Researcher: A loop tyrosine sits at the heart of this site, touched by two helices of a 63-residue minibinder. The target is a SAF domain-containing protein from Alphaproteobacteria.

Target: MPLVEPAFILIHPLDNVLVCCRHCEPGLAVQIDGVCETLREPIGVGHKIARRPLAPGESVVKYGAPIGSVTVAVPTGGHVHGHNMRSDYLDSHTRQTANLREETQ

Starting binder: PTAKDRRSALIMLIVWKVNNGVKVTDKEKRRLARLVKDVGKWSGPEAIAEHKFAKKLLKRVNQ

A model of the two together, with the target as the first chain:
Amino acid sequence: MPLVEPAFILIHPLDNVLVCCRHCEPGLAVQIDGVCETLREPIGVGHKIARRPLAPGESVVKYGAPIGSVTVAVPTGGHVHGHNMRSDYLDSHTRQTANLREETQ
Amino acid sequence: PTAKDRRSALIMLIVWKVNNGVKVTDKEKRRLARLVKDVGKWSGPEAIAEHKFAKKLLKRVNQ
């Protein structure tokens, strides 16, 4: 088996999450930037884990672009998903305000 | 597994192949092309970022 897709992939160098390529059970050891972390919960295909510690309110970057924010602190290797992440569109204070703030000036 | 999860998995496979010099198959290229067409119908910051990234990736693998 010369080359095998790893369980988690960094899609873009600027990303602060890795993306799961195959279902992983808790206890699986993964390498994150050369550091070994152990998964604490099941992680499904396409789900994200933190590449480094993320602070509450910190932007989640995937594909090199902000796609949402974590709502709580997430440690390295921690699951980042709907239970602790919100989309910027779902928290769309700017979009709603921009629509009401048409150019009345 | 959702459609969003399956799209993410395809992109990851192709990114990994490109980064490791592994040949991307014609089937994978066709699936990526379909993804690029389909993702353009979704809204939200992740879908927008995914679409933009996938378009660049498709151009790279078709050259």

Modeller: That is the target's Tyr63, met by binder Ser8 and Ile11 from helix 1, and Ala49, Glu50 and Phe53 from helix 3. Every structure here, and every gain, loss or tie, is a computed estimate rather than a measurement. Each round changes the parent, the best binder so far.

Researcher: A9G trims a helix 1 alanine that grazes target Val45. I claim variant and parent bind about equally. True or false?

Modeller: True, as predicted binding goes, so the parent stays. Gly9 makes no lasting contact, and the methyl probably adds little.

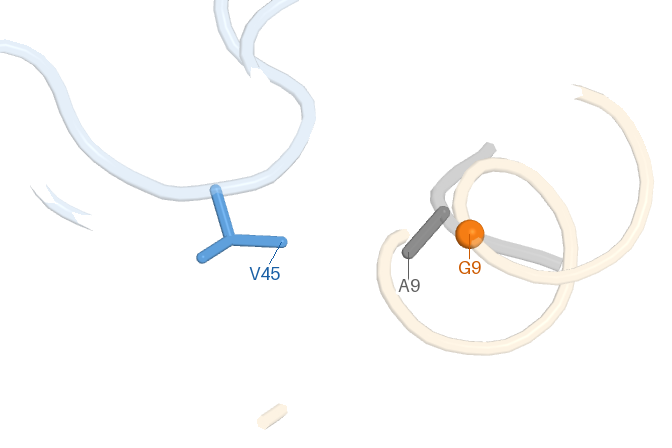
A9G beside target Val45, with the old side chain gray, the new one orange and target residues blue. Each close-up shows one of several predicted models, with close polar atoms joined by dashes; the text goes by what most predictions agree on, which may be fewer bonds.

Researcher: S8W replaces the serine that hydrogen-bonds to target Lys62 and Tyr63. Does it gain or lose affinity?

Modeller: It loses predicted affinity and is dropped. Trp8 gives up both bonds and lies against target Val19, Cys21, Val45 and Gly46. The ring is probably too bulky here.

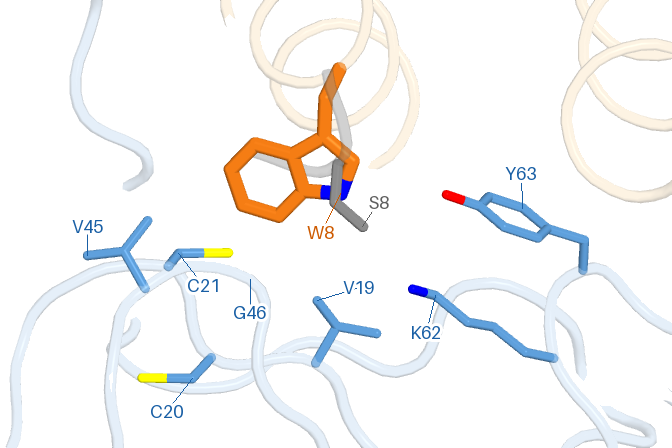
S8W among target Val19, Cys21, Val45, Gly46, Lys62 and Tyr63.

Researcher: In helix 1, Met12 touches target Ile11, Val19, Cys20 and Cys21, and Val15 touches that same isoleucine. What does M12L+V15R do to binding?

Modeller: Predicted binding hardly moves, so the parent stays. Leu12 keeps target Val19 and Cys21, while Arg15 reaches target Ile9. Leucine and arginine's carbon stem may supply enough nonpolar contact.

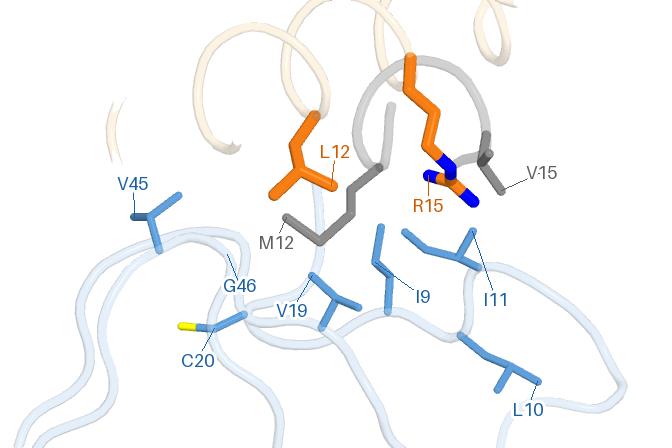
M12L+V15R near target Ile9, Ile11, Val19 and Cys20.

Researcher: D5L replaces a helix 1 aspartate that skims target Val45, Gly46 and His47. Binding stays about equal: true or false?

Modeller: False; the variant is predicted to bind better and becomes the parent. Leu5 rests on target Val45, and target Ile9 now meets binder Met12 and Val15 instead of Trp16. Either adjustment might contribute.

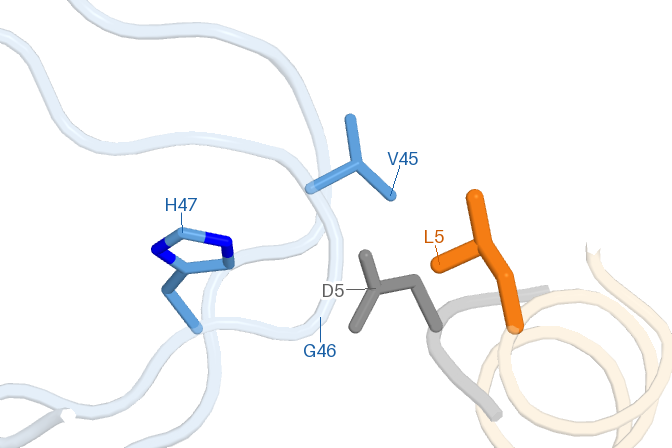
D5L beside target Val45, Gly46 and His47.

Researcher: In helix 3, Pro45 lies against target Ile67 and Tyr89, and Ala49 against Tyr63. Tell me whether P45D+A49T gains or loses affinity.

Modeller: It loses a great deal in the prediction and is discarded. Asp45 hydrogen-bonds to target Ser87 and the Tyr89 backbone, and Thr49 adds target Ile67, but binder Phe53 leaves target His12. Helix 3 may sit less well, though neither change is isolated.

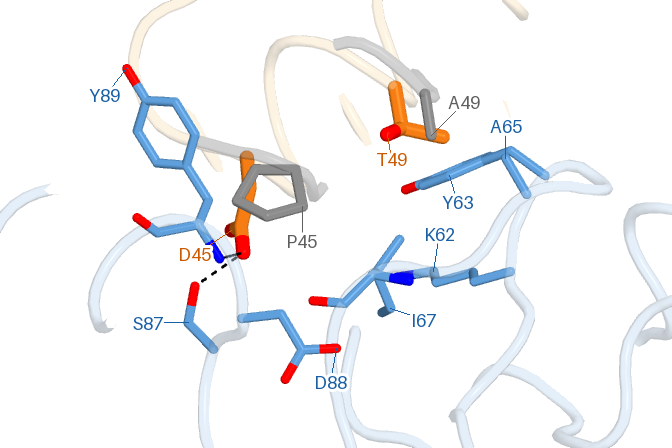
P45D+A49T among target Tyr63, Ile67, Ser87 and Tyr89.

Researcher: P45V+F53I changes that proline and the phenylalanine touching target Ile11, His12 and Tyr63. What is the consequence?

Modeller: Modelled binding becomes far weaker, so the parent stands. Of their target partners, Val45 keeps only Ile67, and Ile53 only Tyr63. Losing the broad aromatic ring is a plausible cause, but the valine may share the blame.

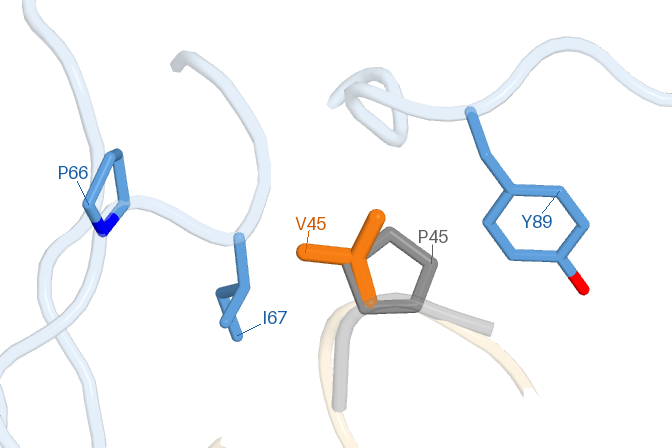
P45V near target Pro66, Ile67 and Tyr89, with the old binder laid onto the new pose.

Researcher: L5E+A49I replaces the leucine on target Val45 and the alanine on target Tyr63. Is it true that variant and parent bind about equally?

Modeller: No; the variant is predicted to bind worse and is set aside. Glu5 only brushes Val45. Ile49 touches target Tyr63 and Ile67, while binder Pro45 loses both partners and Phe53 loses target His12. A branched residue at 49 may crowd helix 3, although the glutamate could also matter.

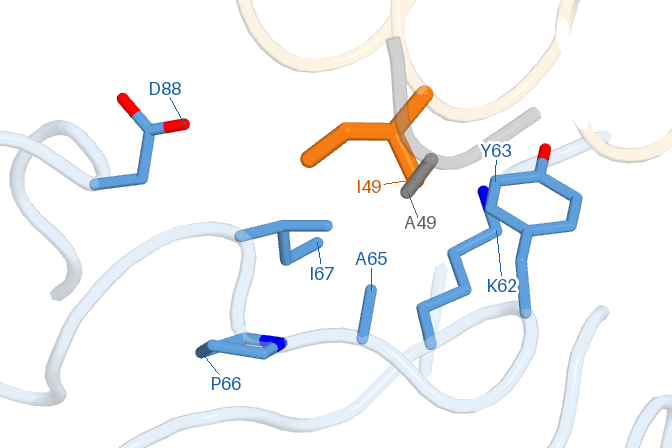
A49I beside target Lys62, Tyr63 and Ile67.

Researcher: Binder Met12 now touches target Ile9, Val19, Cys20 and Cys21, and Asn20, further along helix 1, touches target Leu3. Does M12A+N20L gain or lose affinity?

Modeller: It gains predicted affinity and becomes the parent. Ala12 fits against target Ile9, Ile11 and Val19, while Leu20 scarcely reaches Leu3. Binder Leu5 picks up target Gly46 and His47, and Ser8 regains a hydrogen bond to target Lys62. Alanine may let the helix settle closer, but the credit belongs to the pair.

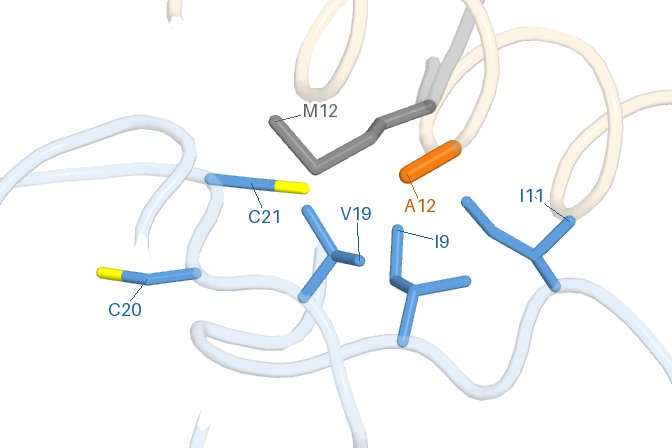
M12A among target Ile9, Ile11, Val19, Cys20 and Cys21.

Researcher: S8A removes the hydroxyl bonded to target Lys62 and Tyr63. How does that affect binding?

Modeller: Computed binding is about the same, and serine stays. Ala8 makes only glancing contacts. Since alanine is tolerated where tryptophan is not, small size seems more important than those bonds.

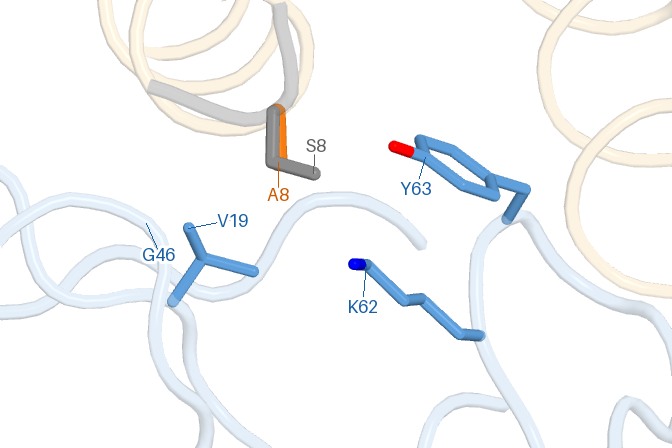
S8A near target Val19, Gly46, Lys62 and Tyr63.

Researcher: L5S replaces the leucine on target Gly46 and His47. My claim is a tie with the parent. True or false?

Modeller: True in the prediction, so the parent holds. Ser5 just skims that patch, suggesting that leucine's packing is worth little in this parent.

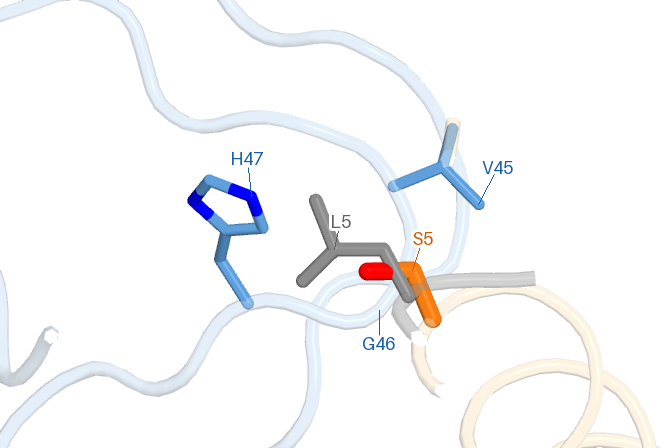
L5S beside target Val45, Gly46 and His47.

Researcher: L13R+P45K changes a helix 1 leucine touching target Glu5 and the proline on target Ile67 and Tyr89. Is affinity gained or lost?

Modeller: Neither, by the prediction, and the pair is not kept. Arg13 forms a salt bridge with Glu5 and touches target Cys21, while Lys45 retains only Ile67. A gain may offset a loss, or both may be minor.

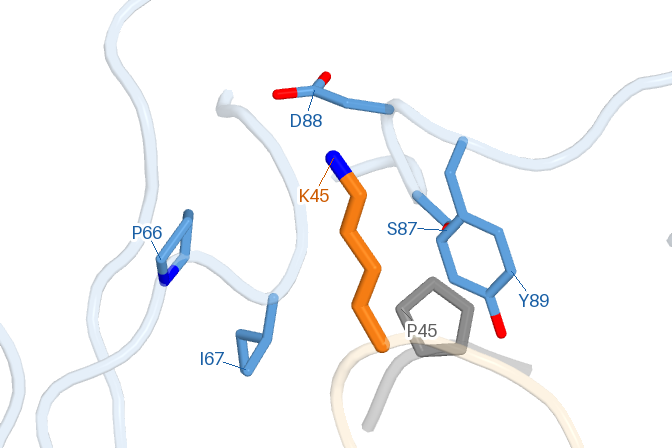
P45K near target Ile67, Ser87 and Tyr89.

Researcher: Ile48, in helix 3, has no stable target contact. What follows from I48R?

Modeller: No real shift in predicted binding, so isoleucine stays. Arg48 finds no steady partner either, which probably explains the tie.

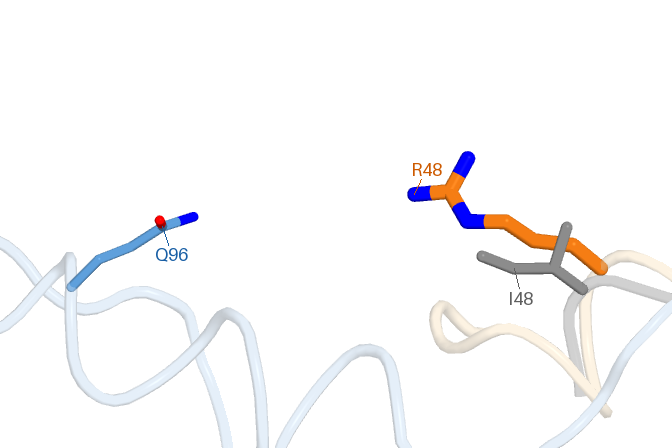
I48R with target Gln96.

Researcher: L5D puts aspartate back in place of the leucine on target Gly46 and His47. About equal binding: true or false?

Modeller: False; predicted binding improves, and this becomes the parent. Asp5 touches Gly46, and binder Glu50 loses its hydrogen bond to target Tyr63. These contacts don't explain the gain. The preference at position 5 has reversed since M12A+N20L, so it may depend on how the helix sits.

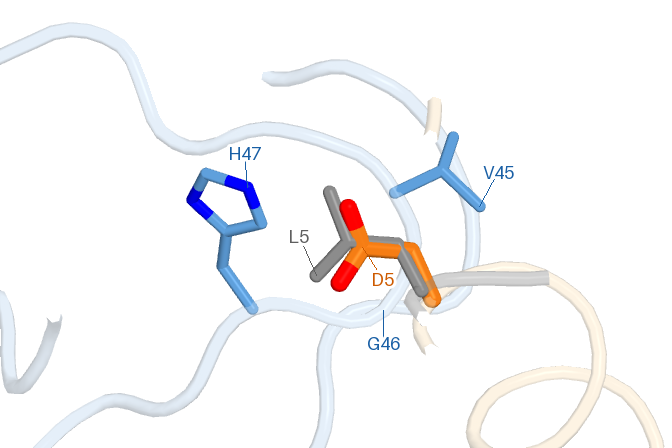
L5D beside target Val45, Gly46 and His47.

Researcher: Binder Glu50 lies on target Tyr63, close to the like charge of target Glu103. Does E50M raise or lower affinity?

Modeller: Neither; expected affinity is level, and the parent stays. Met50 still lies on Tyr63, so packing may count for more here than charge.

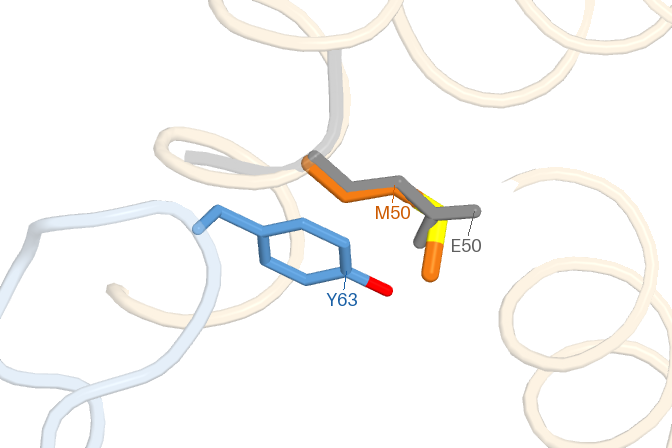
E50M beside target Tyr63.

Researcher: Trp42, in a binder loop, leans on target Glu102 and Glu103. What effect does W42L have?

Modeller: Essentially none on modelled binding, and tryptophan stays. Leu42 holds no steady contact, suggesting that the ring's contacts contribute little.

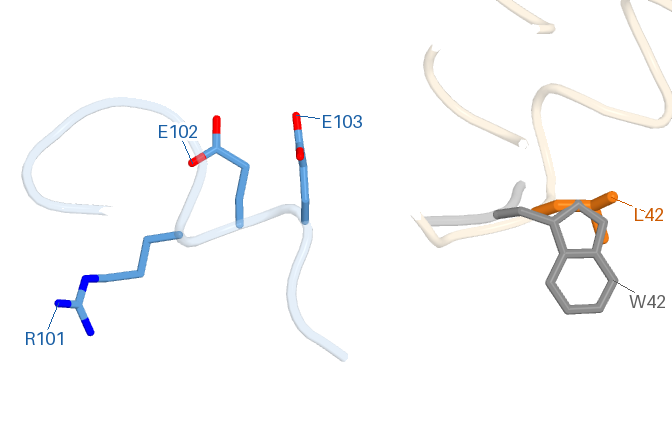
W42L near target Arg101, Glu102 and Glu103.

Researcher: K4Q+W42L also replaces a helix 1 lysine that touches target Glu103 and hydrogen-bonds to the Gln105 backbone. I claim it matches the parent. True?

Modeller: True; they are predicted to bind about equally, so neither change is kept. Both Gln4 and Leu42 lack lasting contacts. Those links to the target's tail appear dispensable, perhaps because it is flexible.

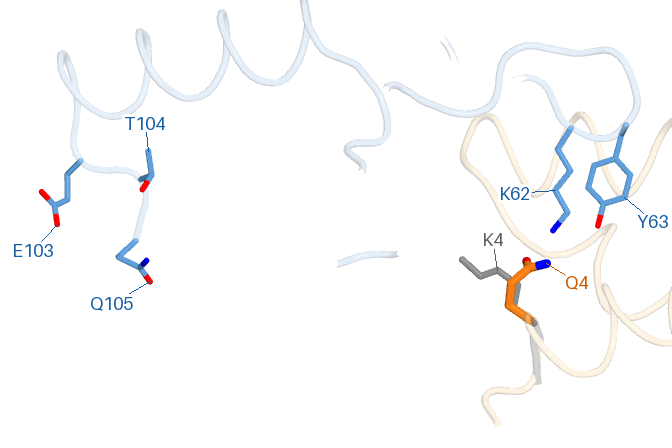
K4Q near target Glu103, Thr104 and Gln105.

Researcher: In helix 1, Asp5 touches target Gly46, and Arg7 forms a salt bridge with target Glu103. Does D5E+R7L gain or lose affinity?

Modeller: It loses predicted affinity, and the parent stands. Glu5 hydrogen-bonds to target His47, but Leu7 has no steady partner, and binder Phe53 leaves target His12. The missing salt bridge may be the cost, though glutamate at 5 appears in another losing pair too.

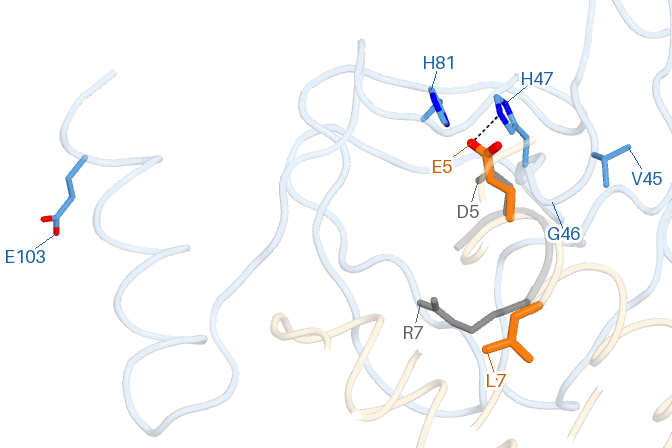
D5E+R7L near target Gly46, His47 and Glu103.

Researcher: Which design ranks best overall?

Modeller: The one carrying M12A+N20L, with position 5 back at its starting aspartate. It is predicted to bind far better than the start, with a confidently modelled interface.

Final binder: PTAKDRRSALIALIVWKVNLGVKVTDKEKRRLARLVKDVGKWSGPEAIAEHKFAKKLLKRVNQ

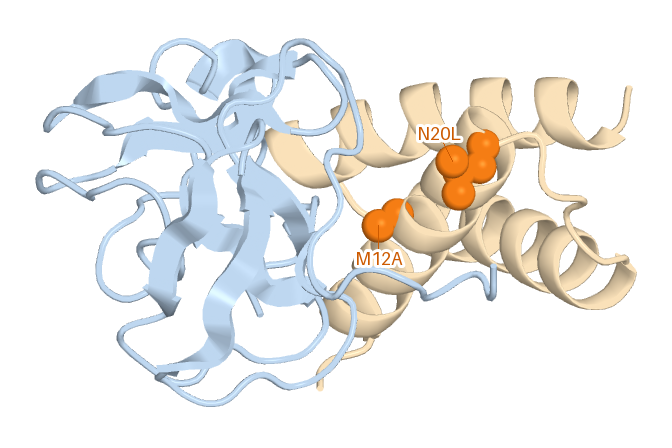
The whole final complex, target pale blue and binder pale orange, with the side chains changed by M12A+N20L as orange spheres.

Researcher: What does this target want from a binder?

Modeller: The predictions favor a close-fitting, nonpolar face on helix 1. Binder Ile11, Ala12 and Val15 cover the target's Ile9, Ile11 and Val19 patch, while binder Trp16 spans target Leu3 to Pro6. Of those binder positions, 11 and 16 are never varied. Position 8 suits a small residue, serine or alanine, and alanine at 12 is favored together with Leu20.

On helix 3, they favor small Ala49 and aromatic Phe53 against target Tyr63, with Pro45 on target Ile67 and Tyr89. Binder Glu46, also unvaried, pairs with target Lys62.

They argue against tryptophan at 8 and, from paired changes only, against branched residues at 49, aspartate or valine at 45, glutamate at 5, and giving up Phe53 or Arg7. Positions 4, 9, 42, 48 and 50 tolerate the changes tried, while position 5 needs judging afresh whenever its helix changes.